The starting design is a 124-residue nanobody, and the model finds no settled way for it to sit on its target, the putative bacterial ribosomal N-acetyltransferase YdaF. Every structure and every effect on binding described here comes from computation, not experiment.

Target: MGTEAFIAPERYVTPGFVLRSYLPGDGGLLAEAVNGSYEHLAPFMVWAKPHQSVEESEITVRRFRARYLLNDDFVLGIFSPDERRLLGGSGFHLREGGLPQRAAEIGMWIRADAAGKGLGTAVLRALLTWGFTEWPWERLAWRCDGRNLASRRTAEKAGLTHEGVLRQHLLLADGSRRDTYLYAMLKADWLAQRSA

Starting nanobody: QVQLVESGGGLVQAGGSLRLSCAASGRTFGSYIMGWFRQAPGKEREFVAAIDLGLGTTYYADSVKGRFTISRDNAKNTVYLQMNSLKPEDTAVYYCAALDLDTPLRTNDPEFYWGQGTQVTVSS

Predicted starting complex, target first:
């Protein structure tokens, strides 16, 4: 089956949140969540815009929707149950070989006023369930800066296997290098845990 | 995956000018900021200039304001650094860099893309 014809699932509902593709009109929700979380996202401050207008965010959500439709990157919003607030962002990203290899990388950020309350772990567990039951994934990866203890704990609490460390993996804007921690869950492992 | 290739470096006399180019290839779907860093021997890499490819907004380090101009040619996926009134202190390896501005909104593992660098030497 060609990857261009794949019809990705677009929405996954839980009692605590809705995972879905962004849609035209979501720009205001994205702007609110990002602007309230600027310091939380601060690793990009040298280059990053400290404030995003609703118009800029609308262009961004439309770009995310376009990539979803093209099977180019499956960017998701984490919405409140009534979908009136954006709580963060996530996705099934295709750095890990993508649809032909049936492997994706999960990324995530949680807005500052929702962080630290177990939401990230709950969303990651939902993405594993959704990804292994309604998507073709055989492997779901998670990467983070080794100094990001919250991200590492989220992966560990969701049951991902720590697969290693890419030492001095990324050159940062200040000229220093960071280690990258690698985690993954296999569909076979996920199924075995559910069968037991 | 974005690949960056710099060109235009060389030897120039103080007070002279040089134009650096950085061509981007690979996947460019997204909102990118591109720019230049430099590193002199024994020093940390430092920011020089950047341009938001979507909006055209430019950013400059104080040490180069008024002397350097960053610009873009989106049809060629290329950014340029026009360096005028060059000083011996500008001698460095100049690295092109890119950041996908959408990455922080999608993933907890953003990364910069770096070129291999081009040498600029300003003689007194």
């Amino acid at each position: 089956m060609g990857t261009e014809a794949f019809i990705a699932p677009e929405r996954y509902v839980t009692p605590g949140f809705v995972l879905r593709s962004y849609l035209p009109g979501d720009g205001g929700l994205l702007a609110e969540a990002v602007n309230g979380s600027y310091e939380h996202l601060a690793p990009f401050m040298v280059w990053a815009k400290p404030h995003q207008s609703v118009e800029e965010s609308e262009i961004t959500v439309r770009r995310f929707r376009a990539r979803y439709l093209l099977n180019d990157d499956f960017v998701l919003g984490i919405f409140s149950p009534d979908e009136r607030r954006l709580l963060g962002g996530s996705g099934f990203h295709l750095r890990e070989g993508g649809l032909p290899q049936r492997a994706a990388e999960i990324g995530m950020w949680i807005r500052a006023d929702a962080a630290g309350k177990g939401l990230g772990t709950a969303v990651l567990r939902a993405l594993l369930t959704w990804g292994f039951t309604e998507w073709p994934w055989e492997r779901l990866a998670w990467r983070c800066d080794g100094r990001n203890l919250a991200s590492r704990r989220t992966a560990e609490k969701a049951g991902l296997t720590h697969e290693g460390v890419l030492r001095q993996h990324l050159l940062l804007a200040d000229g220093s290098r960071r280690d990258t921690y690698l985690y993954a869950m296999l569909k076979a492992d996920w199924l075995a845990q559910r069968s037991a | 995956q974005v690949q960056l290739v710099e060109s235009g470096g060389g030897l120039v006399q103080a007070g002279g000018s040089l134009r650096l180019s950085c061509a981007a290839s690979g996947r460019t779907f997204g909102s990118y900021i591109m720019g230049w860093f430099r590193q002199a021997p024994g020093k940390e890499r430092e920011f020089v200039a950047a341009i938001d490819l979507g909006l055209g907004t430019t950013y400059y380090a104080d040490s180069v304001k008024g002397r350097f101009t960053i610009s873009r040619d989106n049809a060629k996926n290329t950014v340029y650094l026009q360096m005028n009134s060059l000083k011996p202190e500008d001698t460095a390896v100049y690295y092109c860099a890119a950041l996908d501005l959408d990455t922080p909104l999608r993933t907890n593992d953003p990364e910069f893309y770096w070129g291999q660098g081009t040498q600029v030497t300003v003689s007194s």

Residues are numbered sequentially along each chain, without an antibody numbering scheme. Mutations are always in the binder, and each step is compared with the parent sequence, the best design up to that point.

## Step 1: Two charges in CDR3

As a variant of the parent sequence, P104E+N108K is a weaker predicted binder. Neither version docks convincingly, so no contact explains the difference. The starting design stays.

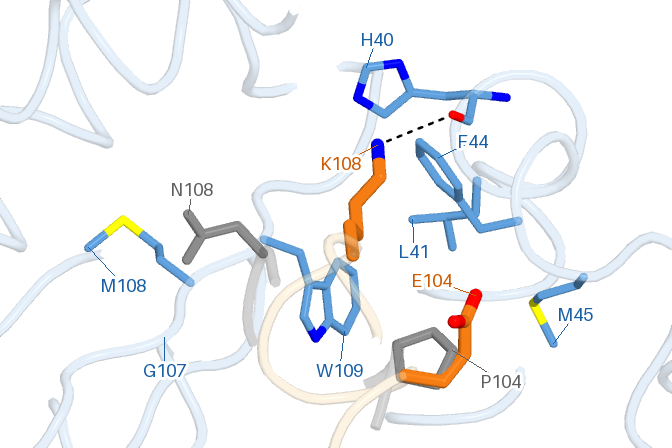
P104E+N108K near target F44, M45 and W109, with old side chains in gray, new ones in orange and target residues in blue. The close-ups each come from a single predicted structure, whose polar contacts are dashed; the text goes by what most predictions agree on, which may be fewer bonds.

## Step 2: CDR1 and CDR3 together

Our model suggests that F29Y+G35S+D100G+F112S hinders recognition of YdaF. The set removes an acid and an aromatic ring from CDR3, but without a reliable pose we cannot say whether either matters.

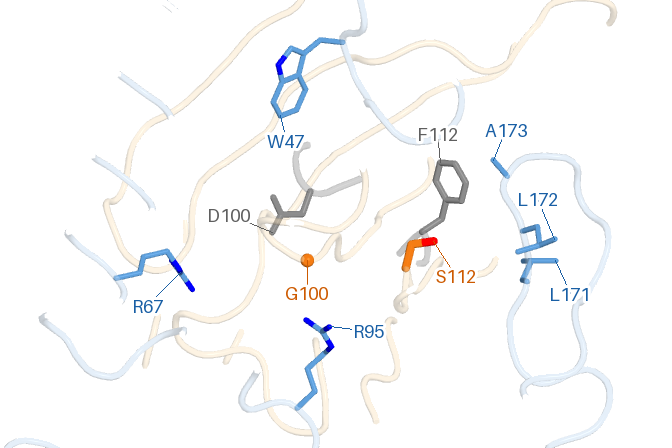
D100G and F112S with target W47, R67, R95 and A173.

## Step 3: Positions 31 and 106

Next comes S31T+R106G, whose computed binding is weaker than the parent's. Adding a methyl group in CDR1 and removing a long cationic side chain from CDR3 leaves the placement unresolved.

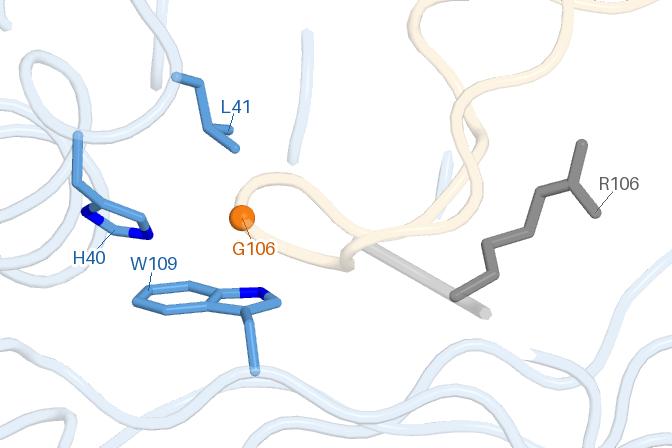
R106G near target H40, L41 and W109, with the old binder overlaid on the new pose.

## Step 4: Fewer acids

For L55F+D102Q+N108L+D109N, the model expects binding to fall. CDR2 gains a ring and CDR3 loses two negative charges, yet there is still no dependable interface to interpret.

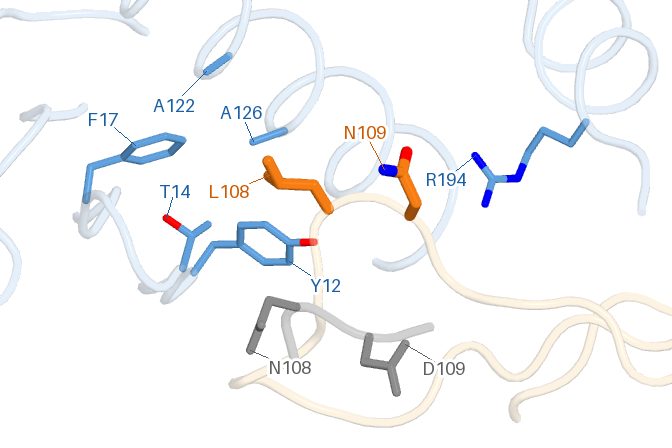
N108L and D109N near target Y12, T14 and F17, with the old binder overlaid on the new pose.

## Step 5: Two threonines

The binder with T103Y+T107F is predicted to outbind the parent, and a credible pose appears. In CDR3, Y103 lies against target H93, R95 and E105, hydrogen-bonding to the glutamate. F107 rests on target M108, W142 and S151 and makes a backbone hydrogen bond with M108.

The rings probably offer enough surface to anchor the loop, though their contributions cannot be separated. Both are carried forward.

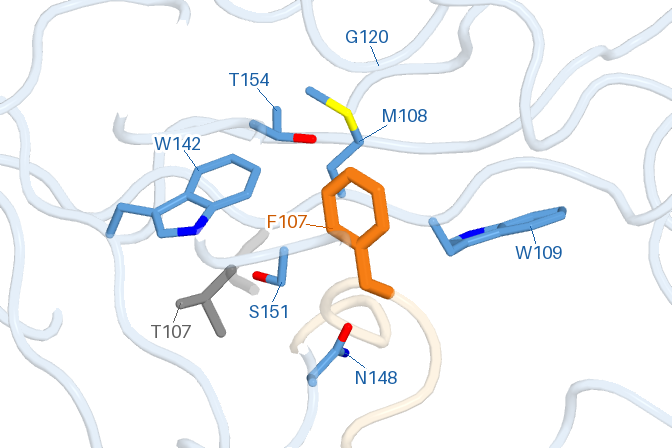
T107F among target M108, W142 and S151, with the old binder overlaid on the new pose.

## Step 6: Along CDR3

L101V+F107V+D109Q+Y113I is predicted to be about as effective a binder as the parent. The pose moves. V107 only grazes the target, Q109 trades a hydrogen bond to target N148 for packing on C144 and R178, and positions 101 and 113 lose their light contacts.

Binder D100 gains a salt bridge to target R67, while binder E111 loses one to R143. Gains and losses may cancel, and the parent stays.

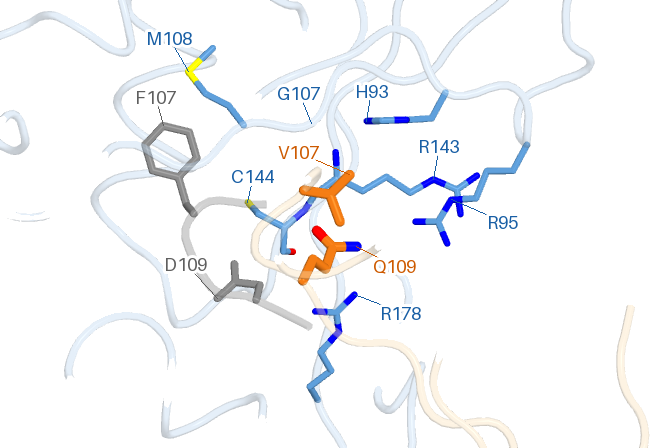
F107V and D109Q with target H93, M108, C144 and R178.

## Step 7: Back to 31 and 106

Our model suggests that S31T+R106S weakens recognition. In the parent, S31 has no steady contact and R106 just brushes target M108 and N148. The variant no longer docks reliably, which such faint contacts do not explain.

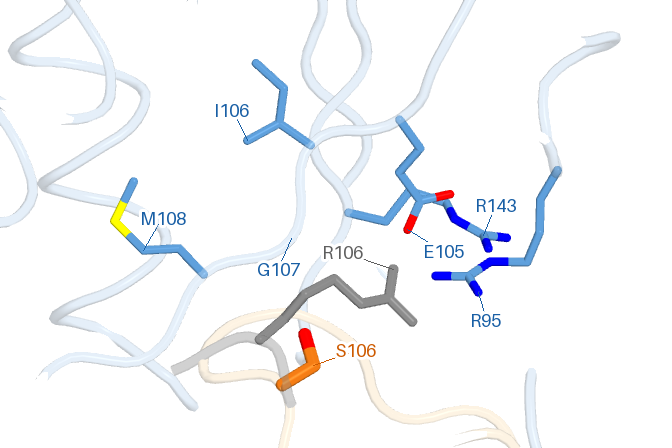
R106S with target R95, E105, M108 and R143.

## Step 8: A pair of serines

With R106S+N108S, modelled binding is weaker than the parent's. Like R106, binder N108 is only lightly engaged, in its case with target L41 and W109. The pose again becomes uncertain, and the parent is kept.

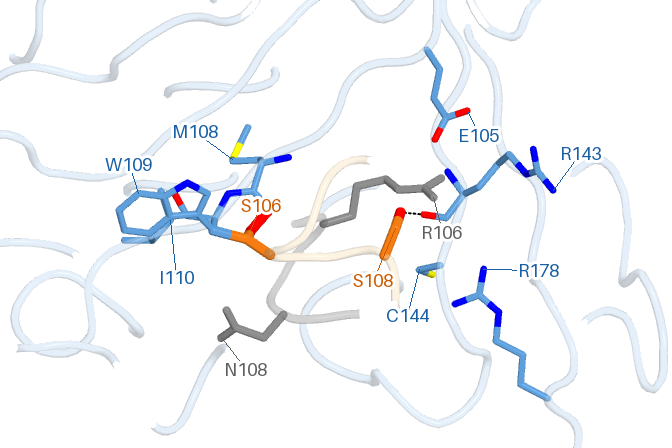
R106S+N108S with target E105, M108, W109 and R143.

## Step 9: Positions 104 and 106

For P104I+R106S, the model expects binding to rise. The binder resettles: where P104 lay on target H93, I104 meets M45, a good hydrophobic match. S106 now lies against target H93, hydrogen-bonds to the backbone of S90 and pairs its own backbone with M108. Binder L105 reaches target F64, and framework R45 engages target D174 and G175.

R106S also appears in the previous two steps, so serine alone is not the explanation. Replacing the rigid proline may let the loop reach a position where serine fits. Both mutations are kept.

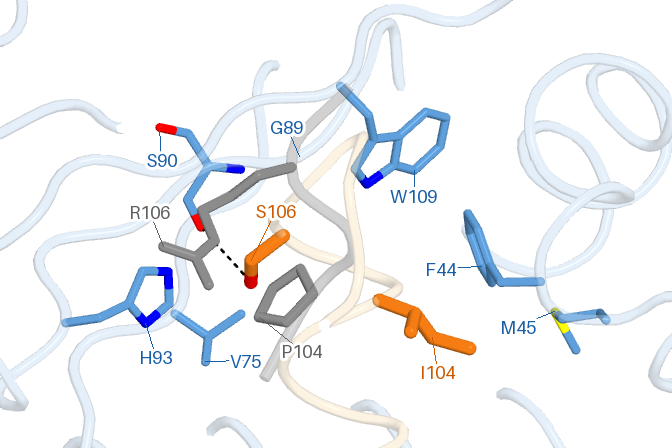
P104I+R106S with target M45, S90 and H93, with the old binder overlaid on the new pose.

## Step 10: Prolines and charges

The binder with G30E+D100E+S106P+P110R is predicted to underperform the parent. P106 leans on target W109 but loses both of serine's hydrogen bonds, consistent with proline having neither a hydroxyl nor a backbone NH. R110 gives up proline's packing on target F44.

E30 meets target R63, and E100 adds a salt bridge to R95, though it sits near the acidic D73. The pose shifts, binder R45 loses its hold, and the set is dropped.

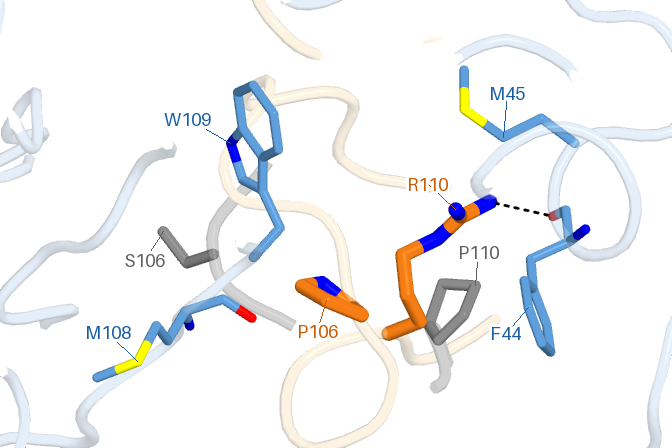
S106P and P110R near target F44, M45, M108 and W109, with the old binder overlaid on the new pose.

## Step 11: All three loops

F29R+Y59F+N108S+P110N comes out as an equally effective binder in the prediction. R29 skims target R63, F59 keeps target A48 but loses W47, and N110 takes over proline's place on F44. Binder positions 106 and 108 lose their backbone bonds to target M108, while D109 gains a salt bridge to R178. The trade looks even, and the parent stays.

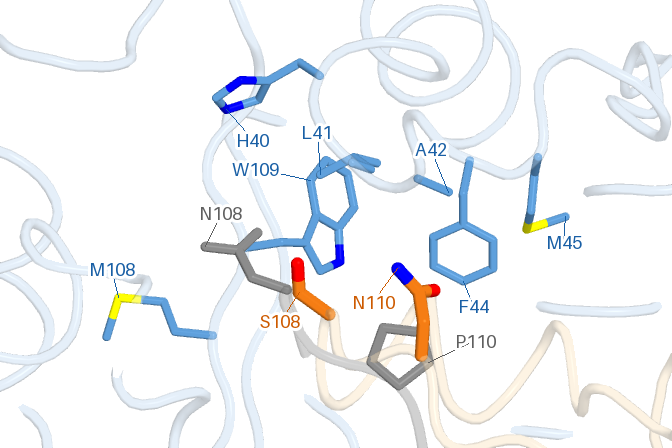
N108S and P110N with target F44, M45, M108 and W109.

## Step 12: Two conservative swaps

Our model suggests that L105V+F107Y hinders recognition. Locally, little changes. V105 keeps target F64 and the backbone bond to W109, and adds L30. The ring at 107, which now sits on target H93, E105, I106 and G107, exchanges I106 for R95 as a tyrosine.

Further away, binder R45 lets go of target D174 and G175. That may be the cost, but the cause is unclear. Neither swap is kept.

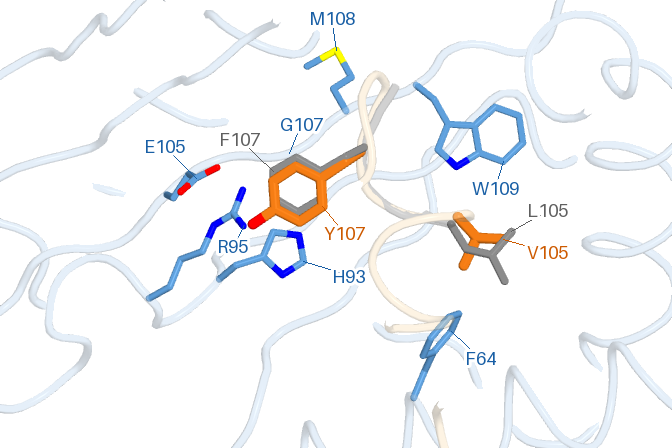
L105V+F107Y with target F64, H93, R95 and W109.

## Step 13: Smaller side chains

D102A+N108S has stronger computed binding than the parent. A102 gives up salt bridges to target R63 and R67 but stays on F64. S108 keeps the backbone bond to target M108 and swaps packing on W109 for a hydrogen bond to N148. Binder L99, L101 and L105 gain contacts with target W47, T60 and L30, respectively.

Alanine plausibly suits the phenyl ring better than a charged group does, and the loop may seat more closely. Neither mutation is tested alone, and both go forward.

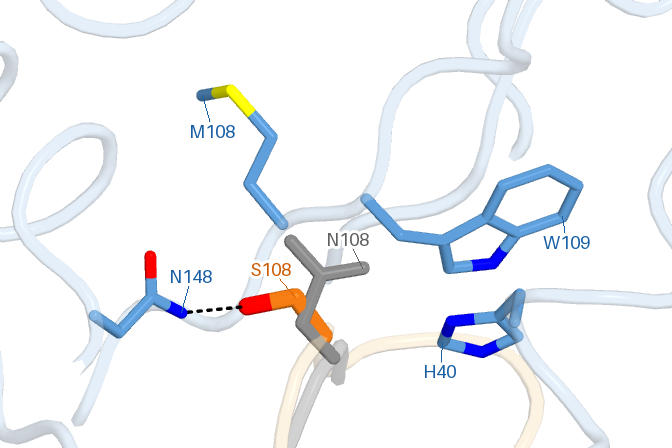
N108S with target H40, M108, W109 and N148.

## Step 14: Positions 54 and 111

For G54R+E111D, the model expects binding to fall sharply. In CDR2, R54 hydrogen-bonds to target T60 but presses against R63, a like charge that glycine only brushed. D111 retains the salt bridges to target R95, R143 and R178, although the shorter chain no longer packs on R178.

Binder S31 also loses its hydrogen bond to target R67, and binder R45 loses D174. Either mutation could be responsible, and both are discarded.

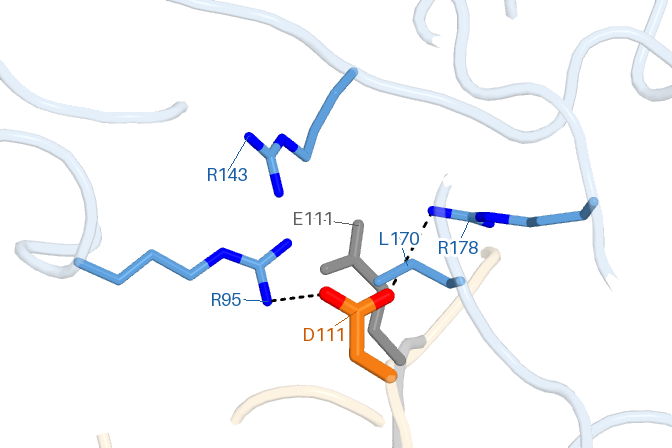
E111D with target R95, R143, L170 and R178.

## Step 15: Two aromatics

The binder with Y103R+F112L is predicted to fall far short of the parent. Y103 lies on target H93 and R95. Arginine there gains a salt bridge to target E105, but loses H93 and puts a positive charge beside R95. F112 spans target F44, W47 and A173, whereas leucine reaches only A173.

Binder R45 detaches too. Charge repulsion and lost aromatic packing are both plausible causes, and the two rings stay.

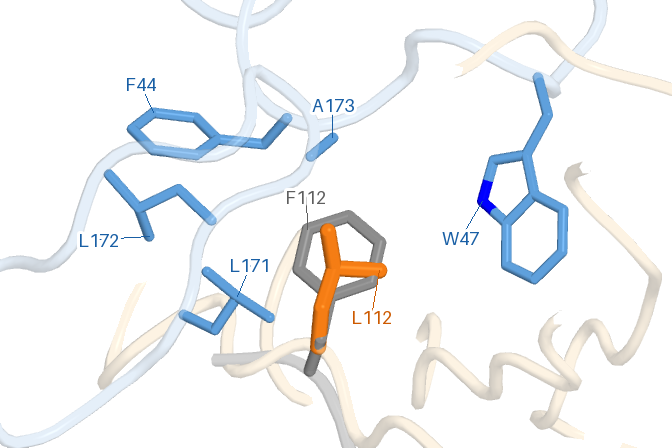
F112L with target F44, W47 and A173.

## Step 16: Around target R63

As a variant of the parent, F29S+S31T+G54L+L99I is a stronger predicted binder. In CDR1, F29 packs on target R67 and D72, while S29 hydrogen-bonds to D72 and, through the backbone, to R63. T31 keeps serine's bond to target R67 and adds packing on R63 and F64. L54 covers target I59 and R63, and I99 keeps W47 but loses F44.

Leucine seems to fill the space at 54 without the charge that arginine brings in step 14, though credit belongs to the set. All four are kept.

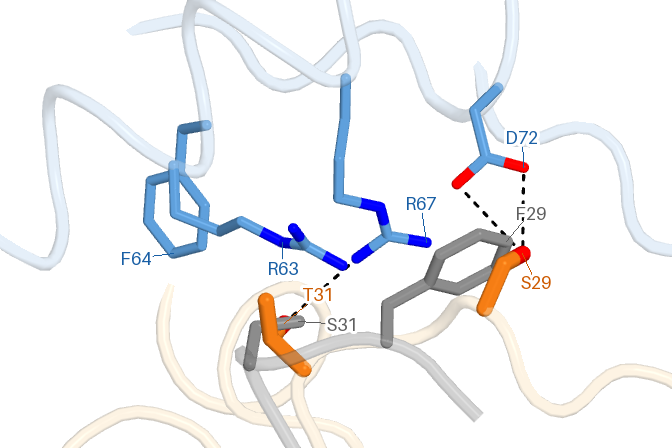
F29S and S31T with target R63, F64, R67 and D72.

## Step 17: Positions 106 and 107

Our model suggests that S106E+F107P severely hinders recognition. E106 retains a hydrogen bond to target H93 but loses those to the S90 and M108 backbones. P107 leaves the patch around target H93 and G107 for L41 and F44, and binder S108 also loses its backbone bond to M108.

A larger, charged residue followed by proline probably cannot follow the target's strand. The parent stays.

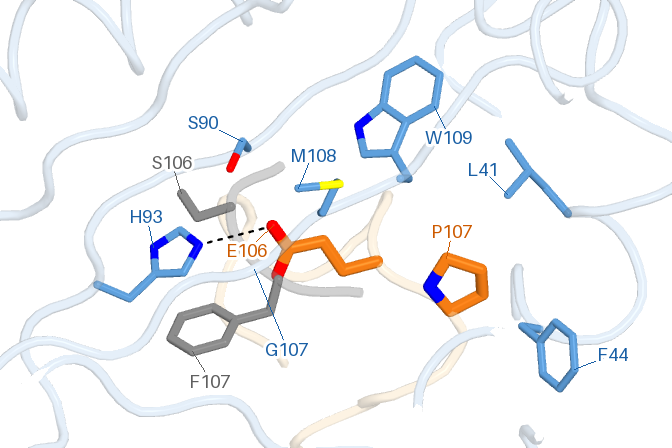
S106E+F107P with target L41, F44, H93 and M108, with the old binder overlaid on the new pose.

## Step 18: Branched side chains

For I104V+S106I, modelled binding is far weaker than the parent's. V104 loses target M45 and only skims L41 and F44. I106 keeps backbone pairing and packs on target V75, S90, H93 and G107, but has no hydroxyl to bond with S90 or H93. Extra hydrophobic contact apparently does not make up for these losses, and the pair is dropped.

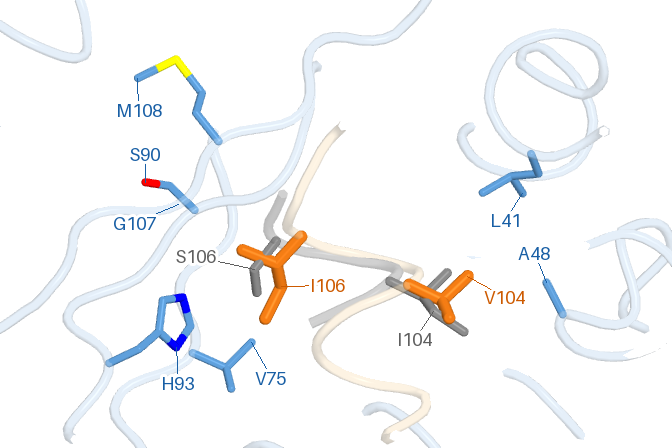
I104V+S106I with target L41, V75, S90 and H93.

## What YdaF wants from a binder

The best design overall comes from step 16 and carries F29S+S31T+G54L+L99I+D102A+T103Y+P104I+R106S+T107F+N108S. It has a confidently modelled interface and far better predicted binding than the start.

Final nanobody: QVQLVESGGGLVQAGGSLRLSCAASGRTSGTYIMGWFRQAPGKEREFVAAIDLLLGTTYYADSVKGRFTISRDNAKNTVYLQMNSLKPEDTAVYYCAAIDLAYILSFSDPEFYWGQGTQVTVSS

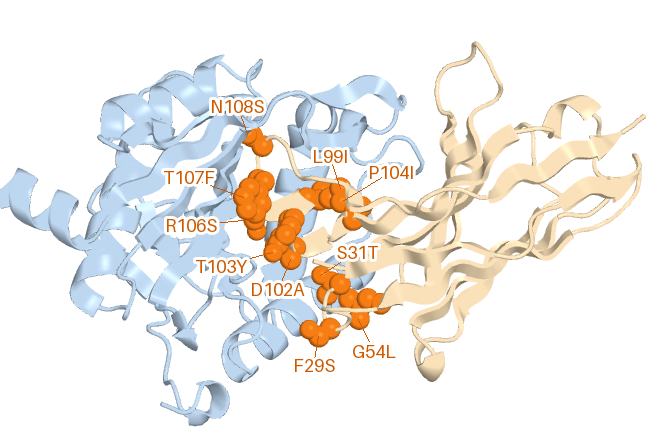
The whole final complex, with the target in pale blue, the binder in pale orange and side chains that differ from the start as orange spheres.

The predictions favor a CDR3 that runs along the target's strand at M108. That means small serines at binder positions 106 and 108, both bonding to the M108 backbone, and aromatic rings at 103 and 107 against target H93. Hydrophobic binder residues complete the fit: A102 and L105 on target F64, I104 on M45, and F112 on F44 and W47.

Acids are favored where they meet target arginines, with binder E111 facing R95, R143 and R178, D109 facing R178 and D100 facing R67, although the acid at 102 is dispensable. Around target R63, the model prefers small hydroxyl-bearing residues at binder positions 29 and 31 and leucine at 54. The framework contributes as well, and several variants with weaker predicted binding lose the contacts between binder R45 and target D174 and G175.

Because these mutations come in groups, the warnings are inferences. The predictions argue against arginine at 54 or 103, proline at 106 or 107, a bulky replacement for S106, and shorter side chains at 104, 111 or 112.